# A nanobody against a Burkholderia Imm1 family immunity protein

The starting design is a 123-residue nanobody (VHH) directed at an Imm1 family immunity protein from the Burkholderia cepacia complex.

Target sequence: MNGKDCTSVVFSTDGETVFSARGGDDNRYVAFLAIATDDTFFTLIDPDKPDGECVDLVVGEQRGSYSMRQCVARATVIQAALHFCQFGKPDPSLNWQEG

Starting nanobody: QVQLQESGGGLVQAGDSLRLSCAASGRSIKYYAMGWFRQAPGKEREFVAASFIGLYYADSVKGRFTISRNNAKNTVYLQMNSLKPEDTAVYYCVARRPADFYGITNKDEYPYWGQGTQVTVSS

Co-folded model of the target and the binder:
Amino acid sequence: MNGKDCTSVVFSTDGETVFSARGGDDNRYVAFLAIATDDTFFTLIDPDKPDGECVDLVVGEQRGSYSMRQCVARATVIQAALHFCQFGKPDPSLNWQEG
Amino acid sequence: QVQLQESGGGLVQAGDSLRLSCAASGRSIKYYAMGWFRQAPGKEREFVAASFIGLYYADSVKGRFTISRNNAKNTVYLQMNSLKPEDTAVYYCVARRPADFYGITNKDEYPYWGQGTQVTVSS
């Protein structure tokens, strides 16, 4: 975990499954999991954050507008990444939004 | 593979609004990063807007343009308000599969392009 980004990209097979997470401003992280063969795309969310509110973040050296519910803590990202490394799928104890 | 077809371009006056549509077929857009690029005469294609995890806008259009999508209709939209003569260009709908957060504004990261729709804004 060096440089500007704290990113883990995990593949279970030859580029078919991806977990990616990036730190933004103020120790907020955005993460997703995609499985190409199942047309699966899930965004990690924090359901305790306000619905319908957005924040501008610089993620992956690009400024974007993200839902506040998409901003998760580093510990949540690490838990999701570890589960993905072990099982290749979303951690069911965490909160995910399809799309 | 996904096929993209833009519509809604035309000739308008400065200050007017237009809404571009991009109908997708072959695959559901909900599994894609979707965006818009534009090319003015004599210039390179430049980023306009994208919809992926977040929403992304070029500085020149932020606050005036809004990207949106309707997954049920498999369609992406670009609402363009307060149009200026410098917005005159061919507008292209683009798509790519999710891979990383980098390259959202980079035209070379998008393998799927529509044929383009002309927008002309007269002063």

Every structure and binding effect described here is computed, not measured. Residues are numbered sequentially along each chain, without an antibody numbering scheme.

The nanobody sits mainly on the target's strands. Its F52 and I53 in CDR2, and P98 and F101 in CDR3, gather around a hydrophobic patch formed by target V30, F32 and F41. Binder L55 pairs its backbone with target S65, while Y56 lies against target G64 and Y66. CDR3 also makes backbone hydrogen bonds to target Q62 and a salt bridge from D100 to target R22. In CDR1, R27 and K30 pair with target D39 and E98.

Each round is compared with the parent sequence, the best design up to that point.

## 1. Positions 30 and 53

K to M at position 30 and I to H at position 53 are together predicted to destabilize the complex. Methionine touches target G99 but cannot keep the lysine's salt bridge to E98. Histidine gains a hydrogen bond to target T43, loses V30, and brings a polar ring into the hydrophobic patch. Either change could be responsible, and neither is kept.

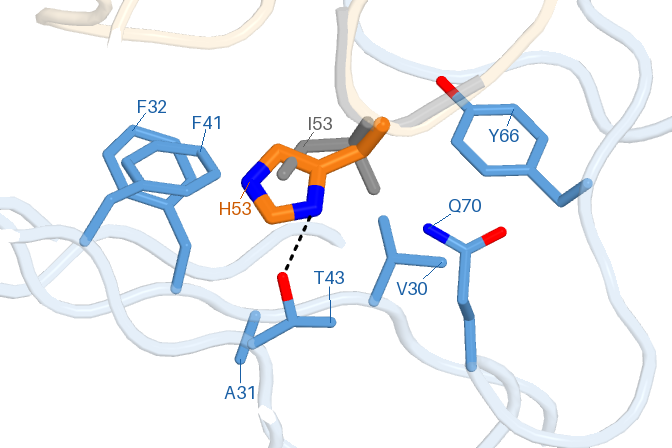
I to H at position 53 among target V30, F32, F41, T43 and Y66, with the old side chain gray, the new one orange and target residues blue. The close-ups each come from a single predicted structure, whose polar contacts are dashed; the text goes by what most predictions agree on, which may be fewer bonds.

## 2. Position 104

I to L at position 104, in CDR3, leaves the prediction about level. Isoleucine rests against target Q62 and hydrogen-bonds to it through the backbone, whereas leucine holds no lasting contact. The contacts do not explain why this loss costs so little. Isoleucine stays.

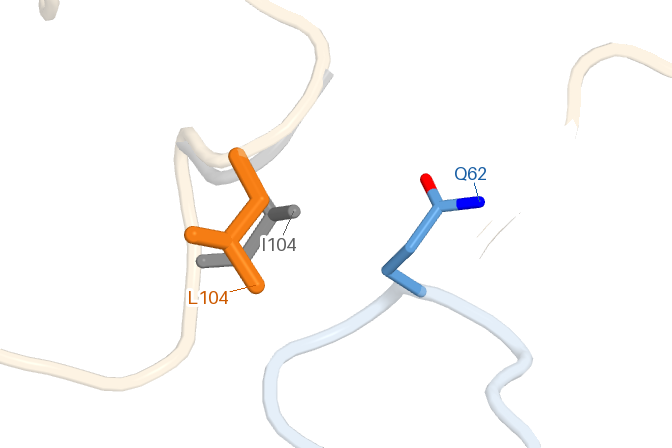
I to L at position 104, beside target Q62.

## 3. Position 55

With L to S at position 55, the predicted effect is neutral. Both residues make the same backbone-to-backbone hydrogen bond with target S65, which suggests that the main chain matters most at this CDR2 position. The parent sequence is unchanged.

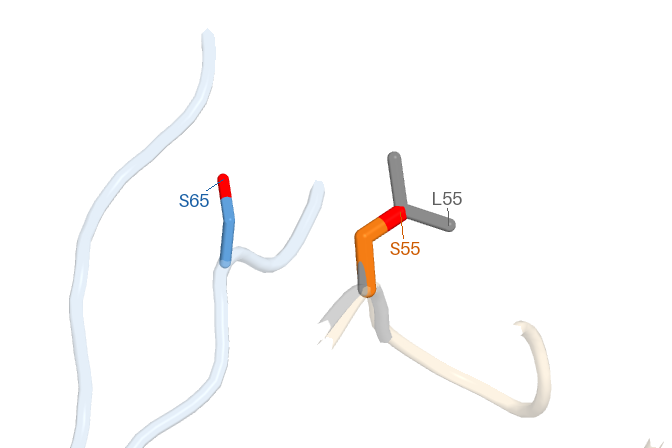
L to S at position 55, beside target S65.

## 4. Positions 31 and 55

Y to I at position 31, combined with L to T at position 55, comes out ahead in the prediction. Isoleucine gives up the tyrosine's hydrogen bond to the target D39 backbone but still lies against D39 and T40. Threonine keeps the pairing with target S65, and its branched side chain generally suits an extended backbone. Binder G103 also gains a backbone hydrogen bond to target Q62. The credit cannot be divided, and both substitutions enter the parent sequence.

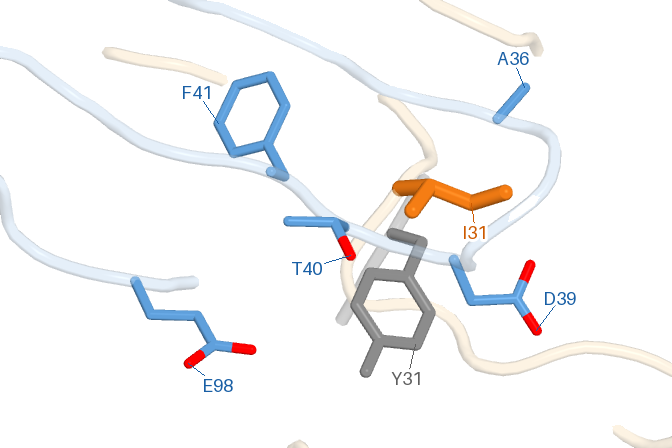
Y to I at position 31, with target A36, D39, T40, F41 and E98.

## 5. Positions 56, 97 and 100

This round changes Y to K at position 56, R to Y at position 97 and D to S at position 100, and the predicted effect is strongly negative. Lysine loses the tyrosine's contacts with target G64 and Y66. Binder R97, which forms a salt bridge with target E16 in the parent sequence, gives way to a residue that reaches the E16 backbone and A36 but has no charge. Serine loses the aspartate's light contacts. The damage may be shared, and all three are dropped.

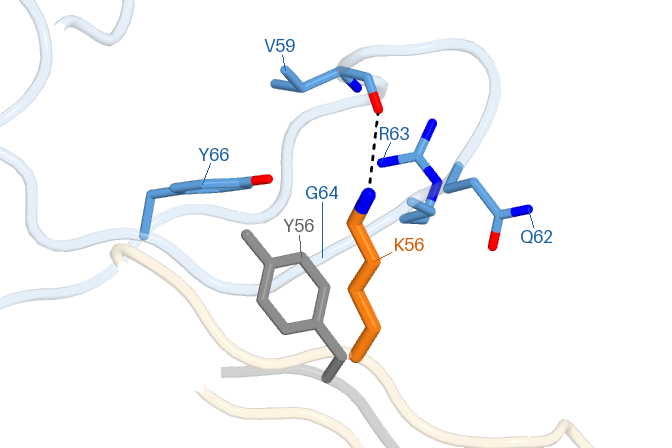
Y to K at position 56, with target Q62, R63, G64 and Y66.

## 6. Positions 97, 100 and 103

R to Q at position 97, D to S at position 100 and G to F at position 103 come out behind in the prediction. Glutamine only grazes target A36, and the E16 salt bridge is gone. Serine remains marginal. Phenylalanine loses the glycine's backbone hydrogen bond to target Q62, perhaps because the loop needs glycine's flexibility. None is retained.

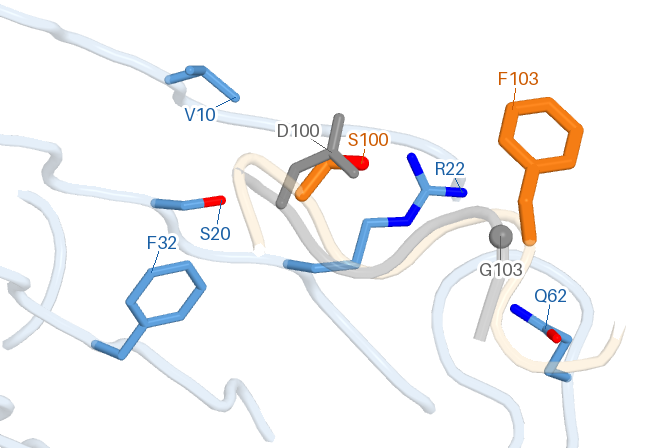
D to S at position 100 and G to F at position 103, with target S20, R22, F32 and Q62.

## 7. Positions 52, 53 and 55

F to Y at position 52, I to F at position 53 and T to Q at position 55 are predicted to destabilize the complex greatly. Tyrosine loses target F41 and only brushes F32, while the new phenylalanine loses Y66. Glutamine preserves the pairing with target S65. Extra bulk and a hydroxyl at the hydrophobic patch are plausible causes. The parent sequence stands.

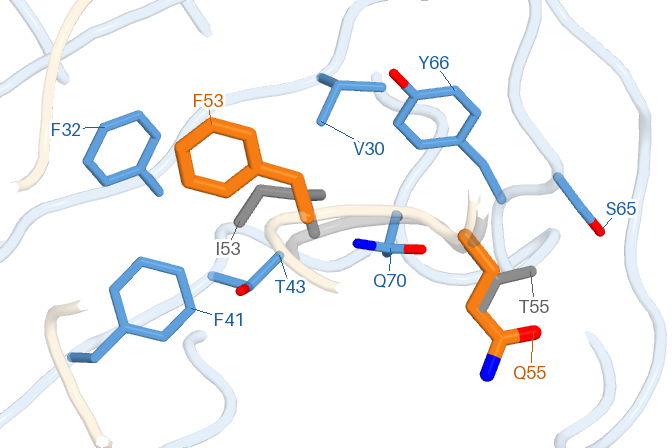
I to F at position 53 and T to Q at position 55, with target F32, F41, S65 and Y66.

## 8. Position 99

A to L at position 99 makes no appreciable difference to the prediction. Alanine skims target V10, V18, S20 and F32, and leucine adds only a faint touch of G15. There appears to be room for the larger CDR3 side chain, but it is not adopted in this round.

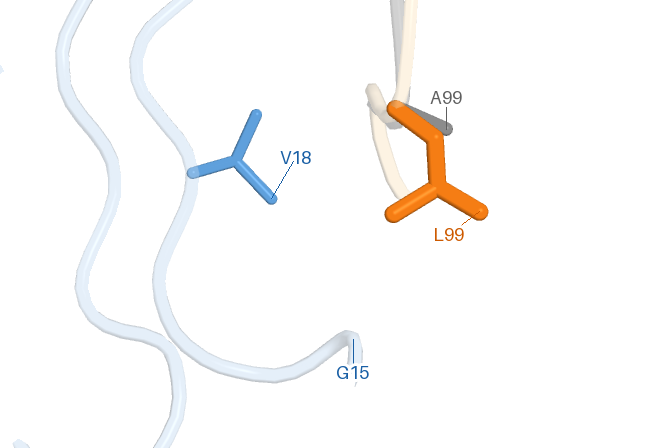
A to L at position 99, near target G15 and V18.

## 9. Position 53

I to V at position 53 is predicted to stabilize the complex. Valine keeps the contacts with target F32, F41 and Y66 and the backbone hydrogen bond to Q70, and it also meets T43. Being one carbon shorter, it may let CDR2 settle more closely. This fits the poorer predictions for designs with histidine or phenylalanine here, although those carry other substitutions. Valine joins the parent sequence.

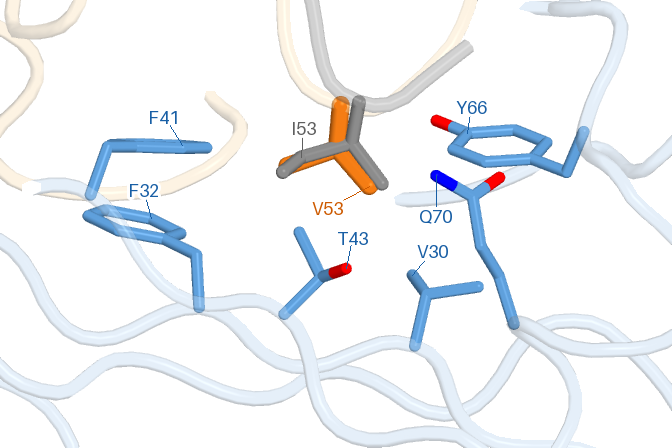
I to V at position 53, among target F32, F41, T43, Y66 and Q70.

## 10. Positions 31, 52 and 55

The predicted effect of I to Y at position 31, F to G at position 52 and T to L at position 55 is negative. Tyrosine trades contact with target A36 for a hydrogen bond to E98, and neighbouring CDR1 residues lose contacts with A36 and D39. Glycine has no side chain to cover target F32 and F41, while leucine keeps the S65 pairing. Because round 4 is also undone, the missing ring cannot take all the blame. Nothing carries forward.

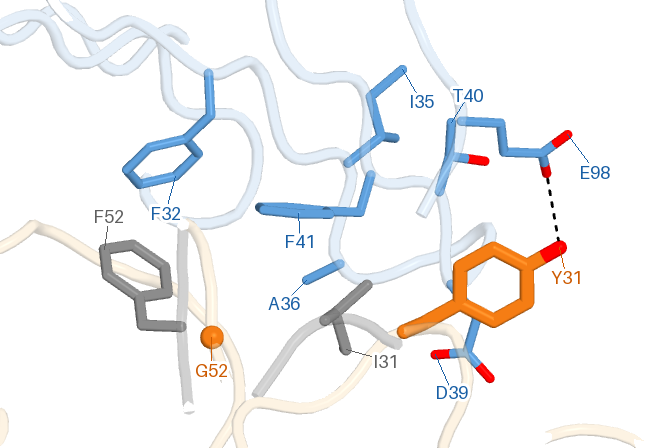
I to Y at position 31 and F to G at position 52, with target F32, D39, T40, F41 and E98.

## 11. Position 104

I to L at position 104, now in the updated parent sequence, again gives an essentially unchanged prediction. This time leucine keeps both the packing and the backbone hydrogen bond with target Q62. The two isomers seem about equally acceptable, and isoleucine remains.

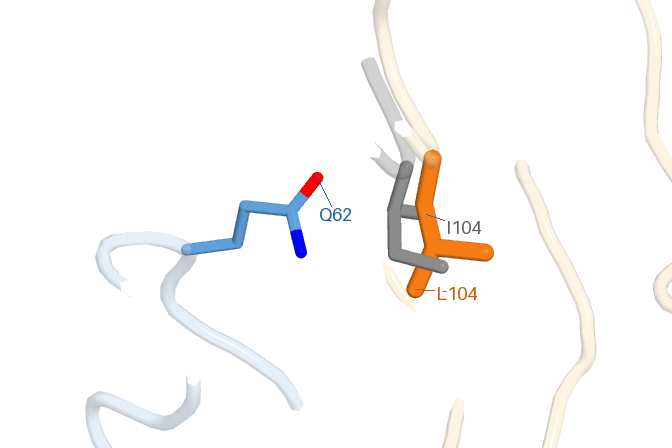
I to L at position 104, next to target Q62.

## 12. Positions 96, 99 and 102

For R to L at position 96, A to L at position 99 and Y to D at position 102, the predicted effect is positive. Position 96 has no persistent target contact before or after, and L99 touches the target's strands only lightly. Aspartate replaces a tyrosine that merely grazes target Q62, and it forms a salt bridge with R22. That charge pairing is an appealing explanation, though it is not tested alone. The gain comes despite binder K30 losing its bonds to target D39 and E98. All three substitutions are kept.

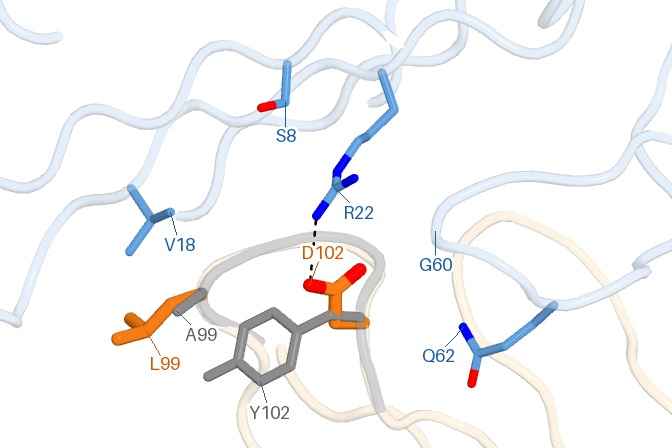
A to L at position 99 and Y to D at position 102, with target V18, R22 and Q62.

## 13. Positions 52, 56 and 98

A design with F to L at position 52, Y to R at position 56 and P to T at position 98 comes out behind in the prediction. Leucine holds target F41 but loses F32, which threonine now contacts. Arginine hydrogen-bonds to target Q62 and Y66 without reproducing the tyrosine's packing against G64 and Y66. The new contacts apparently do not make up for the aromatic rings, and the set is discarded.

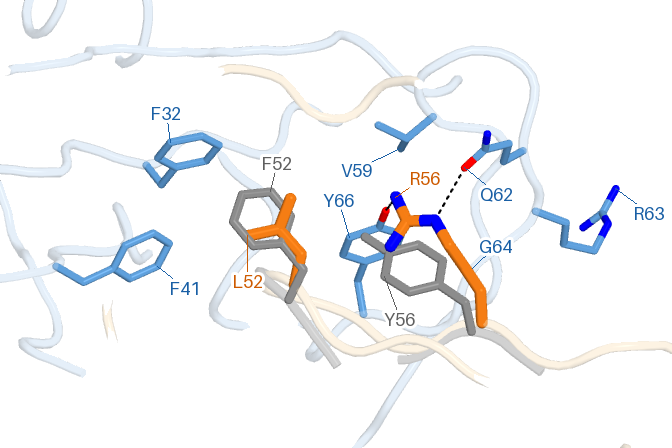
Y to R at position 56 and F to L at position 52, with target F32, F41, Q62, G64 and Y66.

## 14. Position 99

L to A at position 99 is predicted to destabilize the complex. Alanine loses the leucine's light contacts with target V10, S20 and F32, and binder R27 shifts from target A36 and D39 to E16. Since the two residues are level in round 8, the value of leucine seems to depend on the substitutions made since then. Leucine stays.

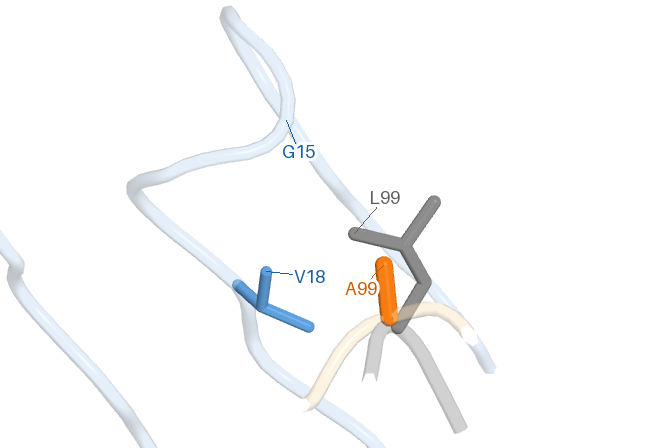
L to A at position 99, near target G15 and V18.

## 15. Positions 31, 98 and 103

I to L at position 31, P to S at position 98 and G to S at position 103 have a negative predicted effect. Leucine adds contact with target F41, and S98 lies against F32 and F41. However, S103 loses the backbone hydrogen bond to target Q62, and binder R27 and S28 release D39. Replacing both proline and glycine may disturb the shape of CDR3. The parent sequence is retained.

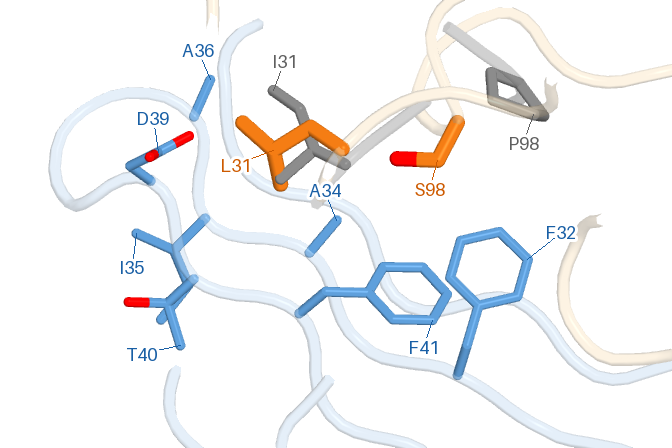
I to L at position 31 and P to S at position 98, with target F32, A34, A36, D39 and F41.

## 16. Positions 53, 97 and 104

With V to K at position 53, R to S at position 97 and I to P at position 104, the design falls far behind in the prediction. No reliable binding arrangement emerges, so any explanation rests on the old contacts. Lysine would bring a charge against target F32 and F41, serine cannot form the E16 salt bridge, and proline could distort the backbone beside Q62. All are rejected.

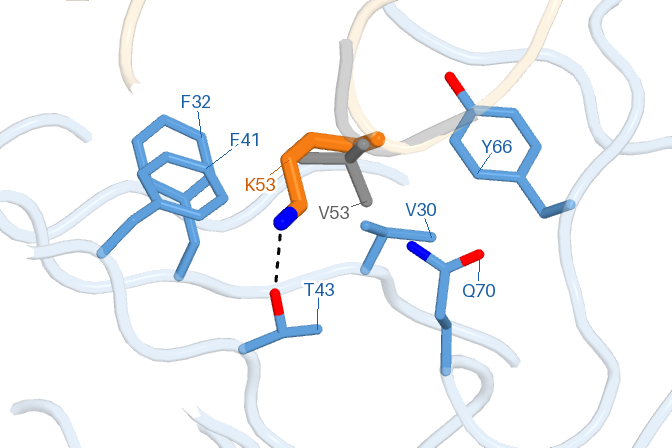
V to K at position 53, with target F32, F41, T43 and Y66.

## 17. Positions 54, 56 and 97

G to T at position 54, Y to F at position 56 and R to T at position 97 are predicted to destabilize the complex severely. T54 gains packing with target S65 and Y66 and a hydrogen bond to the S65 backbone. Phenylalanine, lacking the hydroxyl, loses its hold on target Y66, and T97 loses E16 entirely. These losses plausibly outweigh the gains, and none of the three is kept.

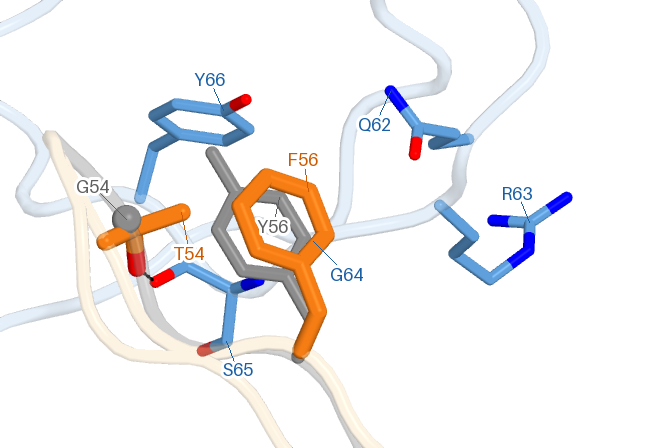
Y to F at position 56 and G to T at position 54, with target Q62, R63, G64, S65 and Y66.

## 18. Positions 52 and 97

F to V at position 52 with R to Y at position 97 gives a large negative predicted effect. Valine no longer reaches target F32 or F41. As in round 5, tyrosine meets the target E16 backbone and A36 but forfeits the salt bridge. Two separate anchors appear to weaken at once, and the parent sequence holds.

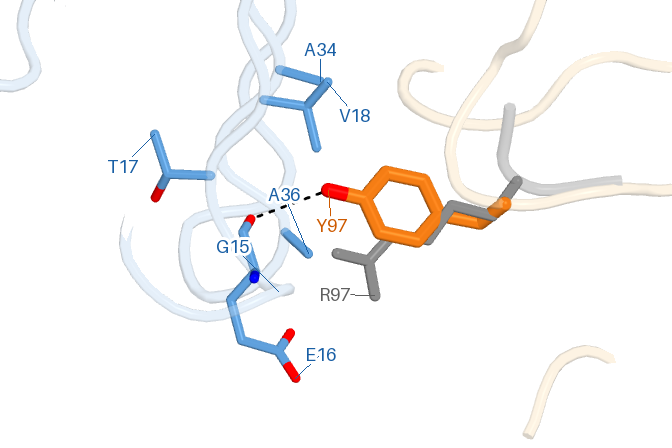
R to Y at position 97, with target E16, V18, A34 and A36.

## 19. Position 104

I to T at position 104 comes out far behind in the prediction. Threonine loses target Q62, and binder D102 loses its salt bridge to target R22. Losing Q62 is unlikely to be the whole cause, since leucine does so in round 2 without penalty. A larger hydrophobic side chain may instead support the shape of CDR3. Isoleucine is retained.

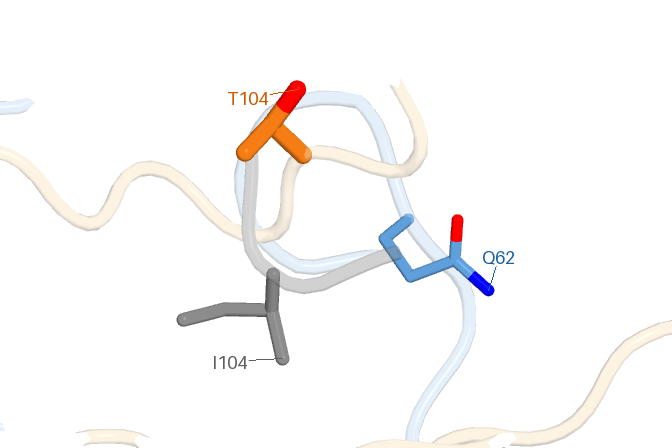
I to T at position 104, beside target Q62.

## What this target wants from a binder

The best design is the parent sequence established in round 12. It carries I31, V53, T55, L96, L99 and D102, has a confidently modelled interface, and comes out far ahead of the starting design in the prediction.

Final nanobody: QVQLQESGGGLVQAGDSLRLSCAASGRSIKIYAMGWFRQAPGKEREFVAASFVGTYYADSVKGRFTISRNNAKNTVYLQMNSLKPEDTAVYYCVALRPLDFDGITNKDEYPYWGQGTQVTVSS

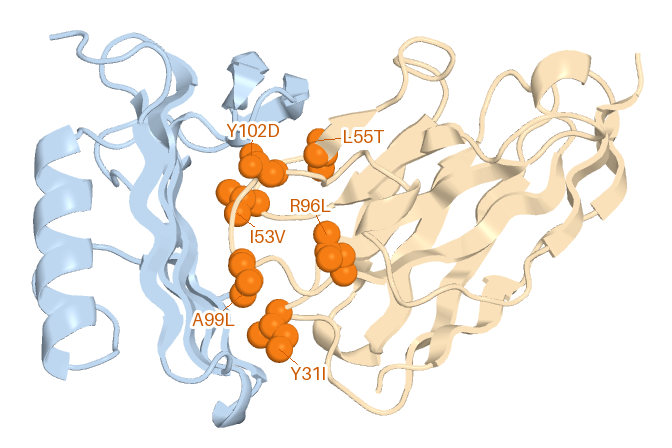
The final complex, with the target pale blue, the binder pale orange and side chains that differ from the start as orange spheres.

The predictions favor hydrophobic cover for target F32 and F41, with phenylalanine at binder position 52 and a compact valine at 53. Binder F101 spans target S20 to R22, V30 to F32 and V59, although it is never varied. Isoleucine at 31 fits against target A34, A36, D39 and T40.

Around that patch, they favor complementary charges: binder R97 for target E16, D100 and D102 for target R22, and R27 for target D39. Binder Y56 supplies both a ring and a hydroxyl to target Y66. Position 55 keeps its backbone pairing with target S65 through every side chain tried. For the stretch of CDR3 along target Q62, the predictions favor glycine at 103 and isoleucine or leucine at 104. Leucine at 99 is preferred in the final context.

They argue against bulky or polar residues at 53, replacing F52, Y56, R97 or G103, and threonine at 104. The evidence is most direct at positions 53, 99 and 104, where single substitutions are tested. The other preferences are inferred from combined substitutions or modelled contacts.